The starting design is a 72-residue helical minibinder that lies across a mostly helical face of a bacterial HEPN domain-containing protein. Every structure and effect here is computed rather than measured, by comparing modelled complexes.

Target sequence: MDLNDLQNKGFIKPFKASTSQIRDRLNLAKRDIKTAKRLLGSDTDWAFSIAYNAVLQAARALMFAKGYRPATGEGQHIAAVRFAEVILGKELGDEIYIFDKMRSKRHRIIYDVSGSVSSQETKSAFEFAVRFVEIVEKNLSAE

Starting binder: MTFEEFLARYPRAGGFAQELIDAAAEHLAEGEYTPETLEAEVEWIVLHFDDLGLDLDDVRRYLRERLREALQ

This is the structural model for those sequences.
């Protein structure tokens, strides 16, 4: 699957982002990392959810840098997951699937469908989020 | 459903929103408090709630009011 396939399936559409729009998304991701770190020891569900949002904002920064945006508001999280799979799948290997697993878990937490996230699961999600943001930042710097 | 009603109905979402509001208020208090910086903080929080089918203008209005109250 490539970017043309994602566009044809209605996940993404062309969008010319400014340099500042791309930077702002990456900065939001970094802010989320900082916030999640503060909450790791005390508020595991909140730290998990904020770590997920860091991954999401970094994926959006990458999407903007590649000339795309989500095609719909409702599907924007799934679009970011699919986009990251296409662009970063080789670099992340099996870790690329962590993004979608986090998306599903965060949704269940918000609607109180599952119990609290364990400290270990939250720490693992946070560590993935840090790595993901770093990888995106490196990709944006190499251009 | 309004954002206030949503947060009351889903206590975890309410807790998440309050932590983000507290963090944003702290950021504004430590830095420059202007209409522009207030809106930047509102938008930072909105991005955590943008996939739930809510009226995002209502979400912004709620957050703006809560941040103004926190900084009085």
């Amino acid at each position: 699957m490539d970017l043309n396939d994602l566009q044809n399936k209605g996940f993404i559409k062309p969008f010319k982002a400014s340099t500042s729009q791309i930077r702002d998304r990456l900065n939001l991701a970094k802010r989320d990392i900082k916030t999640a770190k503060r909450l790791l020891g005390s508020d595991t569900d909140w730290a998990f959810s904020i770590a997920y949002n860091a991954v999401l904002q970094a994926a959006r920064a990458l999407m903007f840098a590649k000339g795309y945006r989500p095609a719909t508001g409702e599907g924007q999280h799934i679009a970011a997951v699919r986009f990251a799979e296409v662009i970063l799948g080789k670099e992340l290997g099996d870790e690329i699937y962590i993004f979608d697993k986090m998306r599903s878990k965060r949704h269940r937490i918000i609607y109180d469908v599952s119990g609290s996230v364990s400290s270990q699961e939250t720490k693992s999600a946070f560590e993935f989020a840090v790595r993901f943001v770093e990888i995106v930042e490196k990709n944006l710097s190499a251009e | 459903m309004t954002f206030e009603e949503f947060l009351a109905r889903y206590p975890r979402a309410g807790g998440f929103a309050q932590e983000l509001i507290d963090a944003a208020a702290e950021h504004l208090a430590e830095g420059e408090y202007t209409p522009e910086t207030l809106e930047a903080e509102v938008e930072w929080i909105v991005l955590h709630f943008d996939d739930l089918g809510l009226d995002l203008d209502d979400v912004r209005r709620y957050l703006r009011e809560r941040l103004r109250e926190a900084l009085q």

The binder's second helix sets F16 and L20 against the target's W46, S49, I50 and I110, while its R12 pairs with target D45 and D112. From the third helix, W44 and H48 both hydrogen-bond to target D32. Just beyond them, binder D50 and D51 form salt bridges with target R60 and R106, and binder F6, Y10 and L52 gather around target Y111.

The first mutant carries R to D at position 12, and its complex is likely far looser than that of the parent sequence, the best design so far. The arginine pairs with target D45 and D112 and hydrogen-bonds to the backbone of S114. Aspartate would bring negative charge to this acidic patch, a plausible source of repulsion, but the model finds no reliable placement for the mutant.

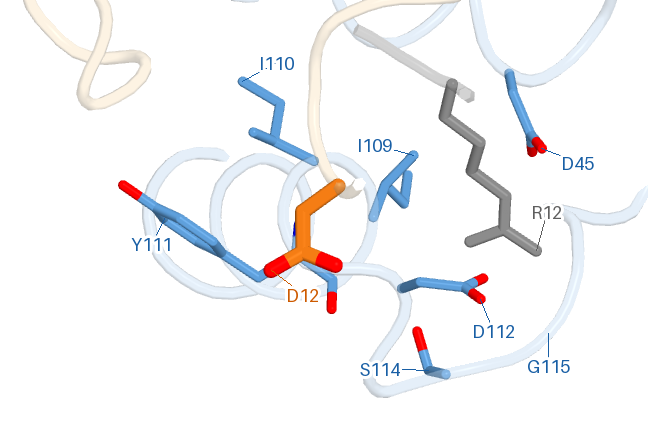
R to D at position 12, overlaid on the parent's pose, with the old side chain gray, the new one orange and target residues, including D45, D112 and S114, blue. Only one of the repeated predictions is pictured each time, with dashes for its possible hydrogen bonds; the text follows the consensus of the predictions, so the two can differ.

With F to W at position 6, predicted affinity is about the same. Both rings, on the first helix, rest against target I110 and Y111, so the larger one finds no new partner. Binder R12 loses its contacts with target I109 and S114, at no evident cost. The parent sequence stays.

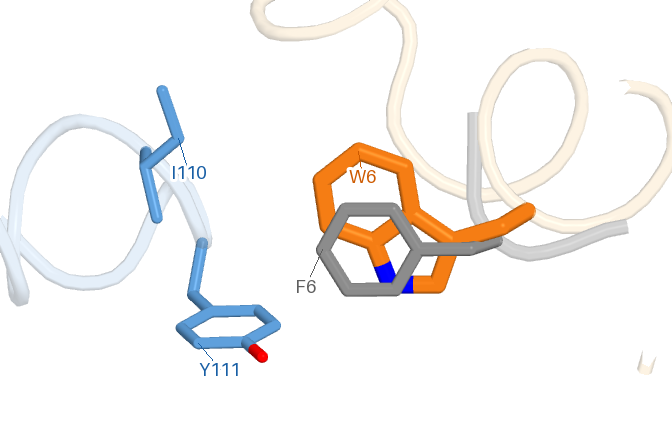
F to W at position 6, beside target I110 and Y111.

Given L to M at position 47, the binder is predicted to bind less strongly. This third-helix leucine lies against target R25 and Q57; methionine keeps Q57 but trades R25 for L28, and binder R12 again lets go of target I109 and S114. A longer, more flexible side chain may fit less well here.

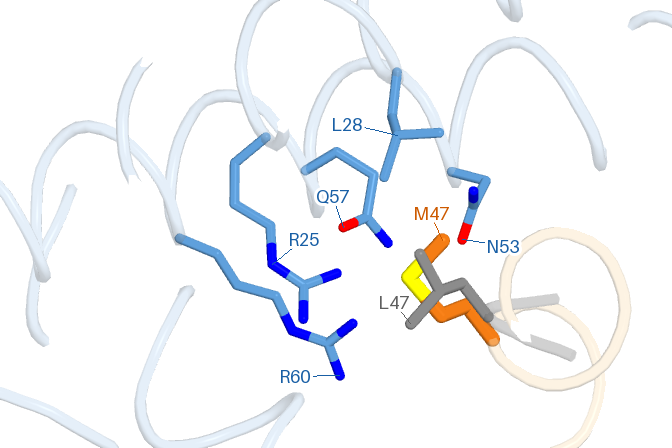
L to M at position 47, near target R25, L28 and Q57.

Pairing H to D at position 27 with L to T at position 47 has a beneficial predicted effect on affinity. On the second helix, H27 only grazes target R31, whereas aspartate forms salt bridges with both R31 and R38. Threonine sits against target L28 and Q57 and adds a hydrogen bond to N53, which leucine cannot offer. Binder R12 also shifts, giving up its salt bridge to target D112. Either replacement could account for the gain, and both enter the parent sequence.

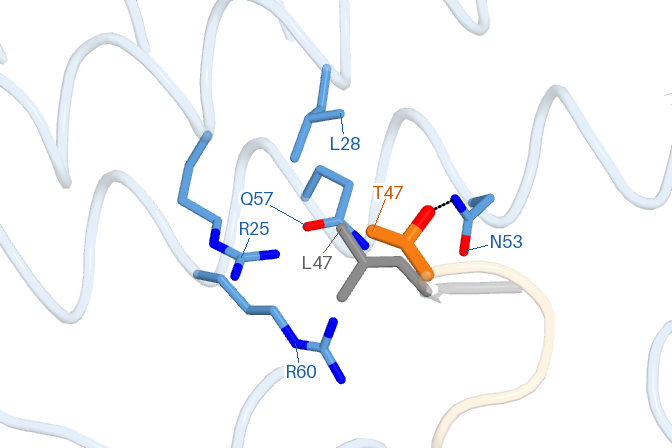
L to T at position 47, near target L28, N53 and Q57.

On this new background, R to D at position 12 likely gives a looser complex. Arginine here pairs with target D45, touches W46 and V113, and hydrogen-bonds to the backbone of I109. Aspartate retains only the V113 contact and cannot replace the salt bridge.

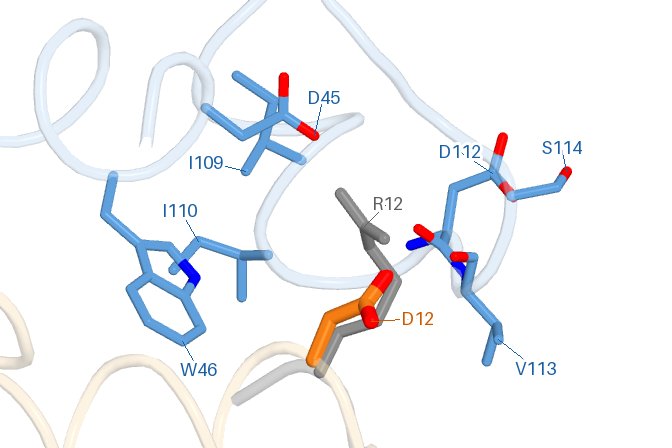
R to D at position 12, near target D45, W46, I109 and V113.

With R to K at position 9 and W to H at position 44, predicted affinity falls sharply. Neither residue at 9 makes lasting contact with the target. Tryptophan spans target L28, R31 and T35; histidine keeps L28 and the hydrogen bond to D32 but loses the other two. The smaller ring is the likelier cause, though this mutant cannot separate the replacements.

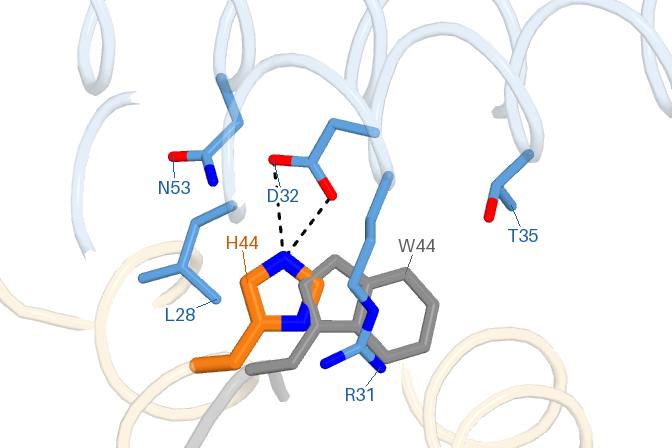
W to H at position 44, near target L28, R31, D32 and T35.

A binder with R to A at position 12 and E to Y at position 41 is expected to bind less strongly. Alanine merely brushes the target and cannot pair with its D45. Tyrosine, on the third helix, leans on target R31 where glutamate had a salt bridge, and binder D27 loses its own bridge to R31. With charge pairs gone at two sites, the blame cannot be assigned to one.

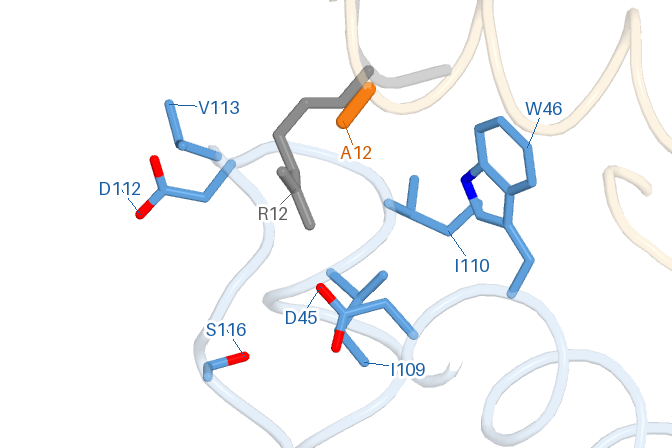
R to A at position 12, near target D45, W46 and I109.

The predicted effect of H to D at position 48 is severely detrimental. Histidine hydrogen-bonds to target D32 and N53 and rests against I50. The mutant has no dependable pose to inspect, but aspartate would probably repel D32 and lacks the ring that fills this spot.

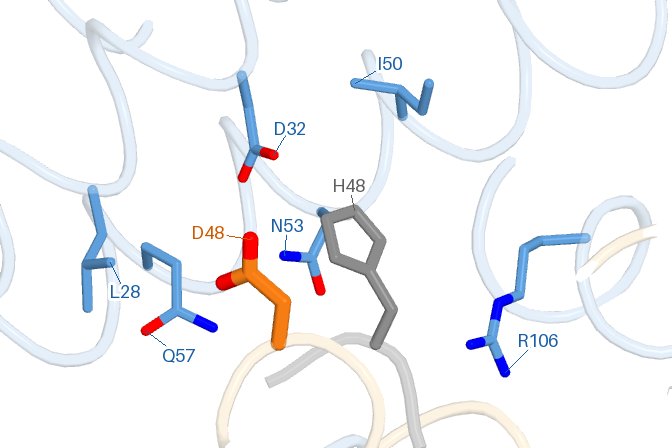
H to D at position 48, overlaid on the parent's pose, near target D32, I50 and N53.

The complex bearing T to Q at position 47 is likely much looser. Threonine fits against target L28 and Q57 and hydrogen-bonds to N53, while glutamine only skims all three. Binder H48 loses its hydrogen bond to N53 too. Taken with the methionine result, this suggests the site prefers a compact side chain, and that polarity alone is not enough.

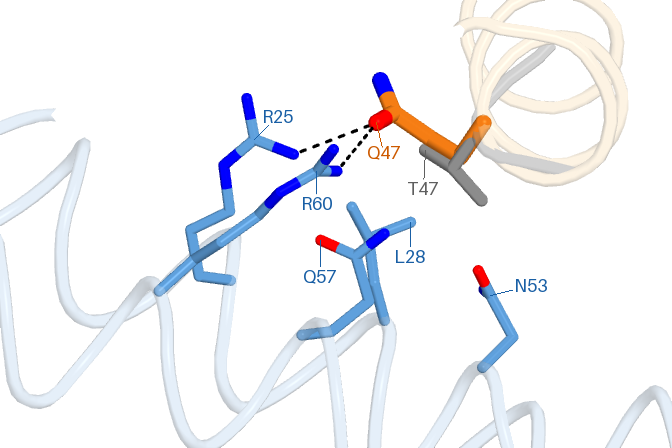
T to Q at position 47, near target L28, N53 and Q57.

With E to V at position 19 and W to Q at position 44, modelled affinity is greatly diminished. Valine, on the second helix, keeps the glutamate's contacts with target L39 and W46 and removes a negative charge near D43. Glutamine hydrogen-bonds to target R31 and D32 but no longer reaches T35, and it offers much less nonpolar surface than tryptophan.

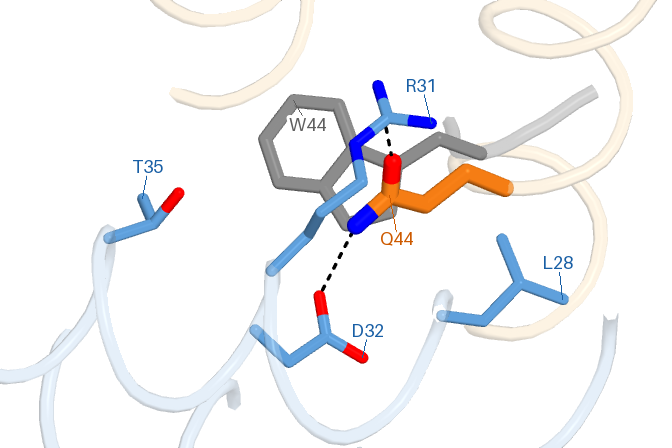
W to Q at position 44, near target L28, R31, D32 and T35.

Given E to V at position 19 alone, the binder is predicted to bind more strongly. Valine again touches target L39 and W46, hydrophobic neighbours that suit it, and probably relieves the glutamate's repulsion from D43. It joins the parent sequence. This also points to the loss of binder W44 as the trouble in the preceding mutant.

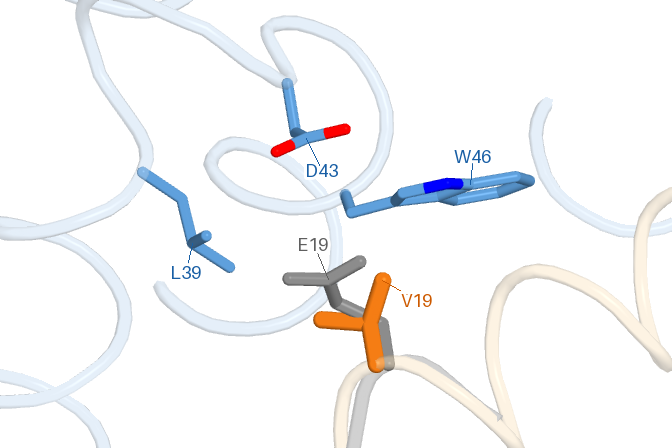
E to V at position 19, near target L39, D43 and W46.

The expected effect of A to P at position 13 is strongly detrimental. Alanine, early in the second helix, touches target Y111 and makes a backbone-to-backbone hydrogen bond with I110. Proline, which has no amide hydrogen to donate and constrains the backbone, contacts target W46 instead. The binder shifts, and its F6 and Y10 both come away from target Y111.

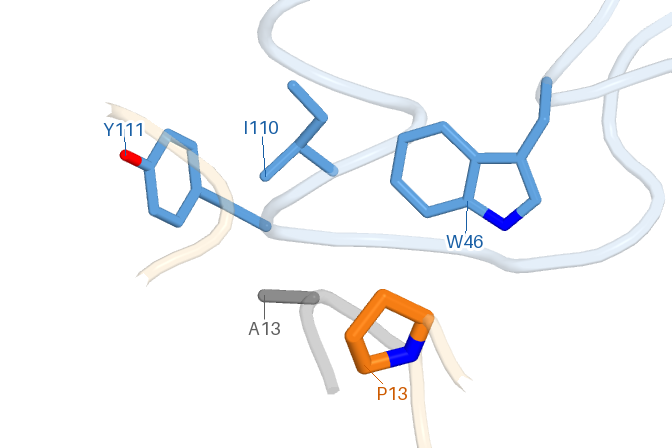
A to P at position 13, near target W46, I110 and Y111.

With I at stake in place of arginine, the R to I replacement at position 12 likely makes the complex far looser. Isoleucine lies against target I109, D112 and S114, and its backbone hydrogen-bonds to W46, but the salt bridge to D45 is gone. Nonpolar contact seems a poor substitute for a polar partner to that acid.

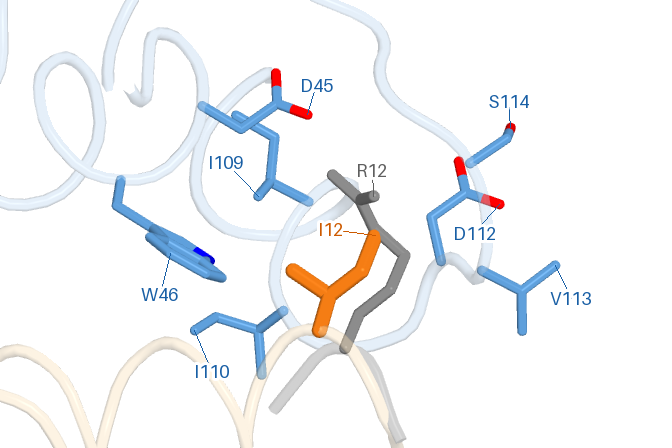
R to I at position 12, near target D45, I109, D112 and S114.

Predicted affinity improves with F to L at position 16. Leucine keeps the ring's contacts with target W46, S49 and I50 and gives up I110. Nearby, binder R12 trades its hydrogen bond to the backbone of target I109 for bonds to those of S114 and G115, while binder D27 loses its bridge to target R38. The smaller side chain may let R12 settle better against the target's loop. L16 goes into the parent sequence.

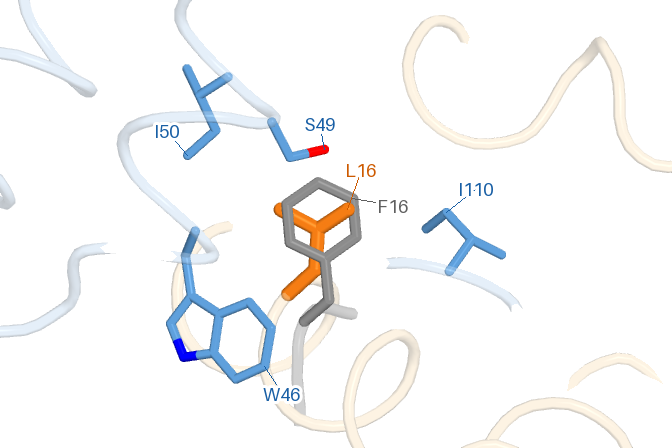
F to L at position 16, near target W46, S49, I50 and I110.

Given R to Q at position 12, the binder is expected to bind about as strongly. Glutamine gives up the salt bridge and the loop contacts but hydrogen-bonds to target D45 and W46. Unlike aspartate, alanine or isoleucine, its side chain can still donate a hydrogen bond to D45, which may matter more than charge, at least on this background. The parent sequence keeps arginine.

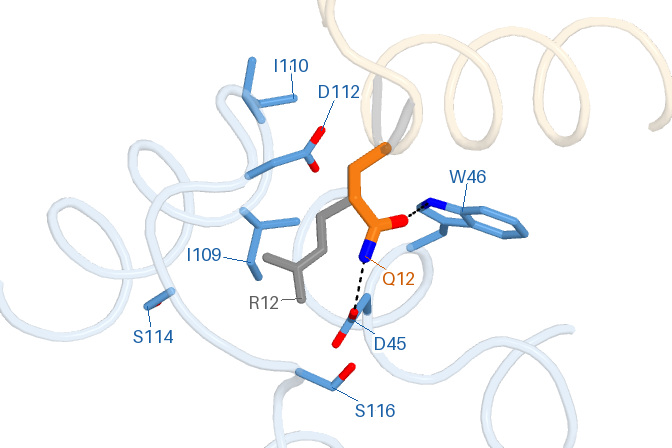
R to Q at position 12, near target D45 and W46.

No real effect on affinity is predicted for A to L at position 70. Neither residue at this fourth-helix position has a stable contact with the target, and the accompanying loss of binder R12's bond to target S114 appears harmless. The replacement is not kept.

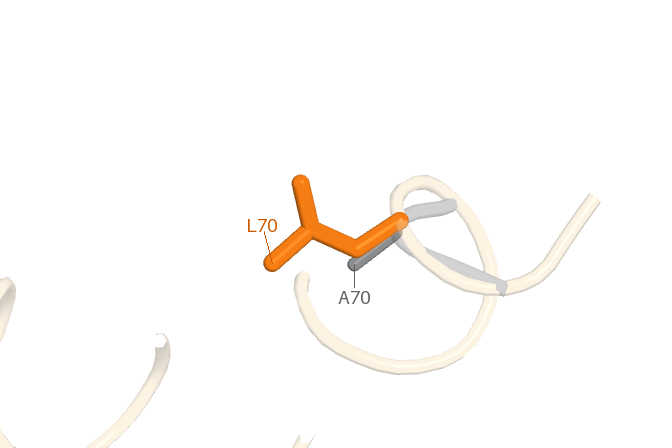
A to L at position 70, with no target residue close enough to draw.

The complex bearing Q to R at position 18 is likely much looser. Neither side chain at this second-helix position holds onto the target, yet the binder shifts and its R12 loses touch with target I109, S114 and G115. The contacts do not explain why it moves.

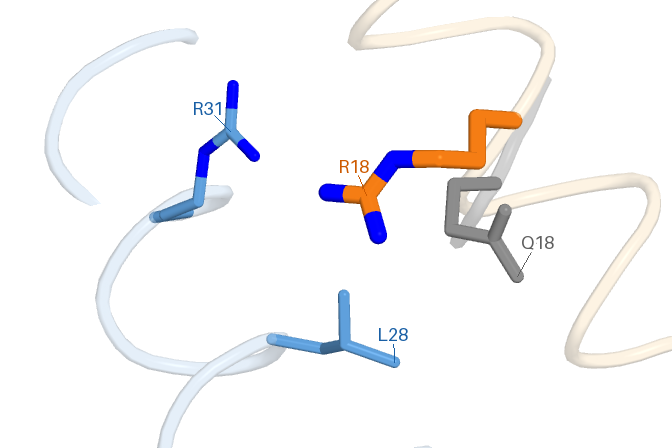
Q to R at position 18, with the parent overlaid on the new pose, near target L28 and R31.

The best design overall carries F to L at position 16, E to V at position 19, H to D at position 27 and L to T at position 47. It is predicted to bind far more strongly than the starting design, and its interface is modelled with confidence.

Final binder: MTFEEFLARYPRAGGLAQVLIDAAAEDLAEGEYTPETLEAEVEWIVTHFDDLGLDLDDVRRYLRERLREALQ

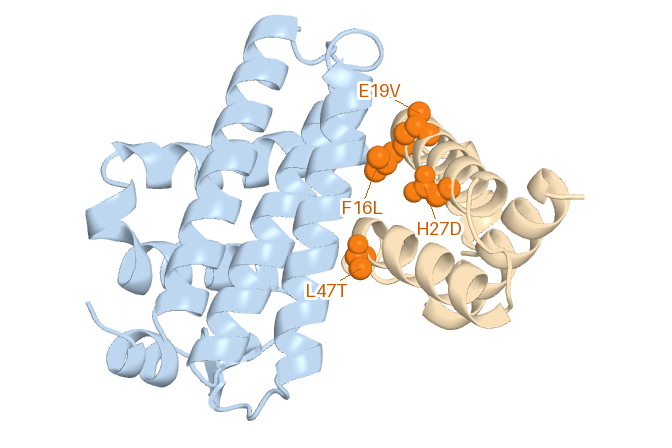
The final complex, with the target pale blue, the binder pale orange and the replaced side chains as orange spheres.

Against this target, the predictions favor modest hydrophobic side chains at binder positions 16 and 19, covering target L39, W46 and I50. They favor tryptophan at 44 across target L28, R31 and T35, and histidine at 48 between target D32 and N53. Position 12 does best with a hydrogen-bond donor for target D45, either arginine or glutamine. A compact threonine at 47 and an aspartate at 27 help as a pair. Binder acids at 27, 41, 50 and 51 meet the target's R31, R60 and R106, and aromatics at 6 and 10 sit on its Y111, though most of these were not tested singly.

The predictions disfavor acids at 12, 19 and 48, which face the target's own acids, along with isoleucine at 12, smaller residues at 44 and long, flexible ones at 47. They also warn against proline at 13 and arginine at 18, both of which move the binder from its modelled pose.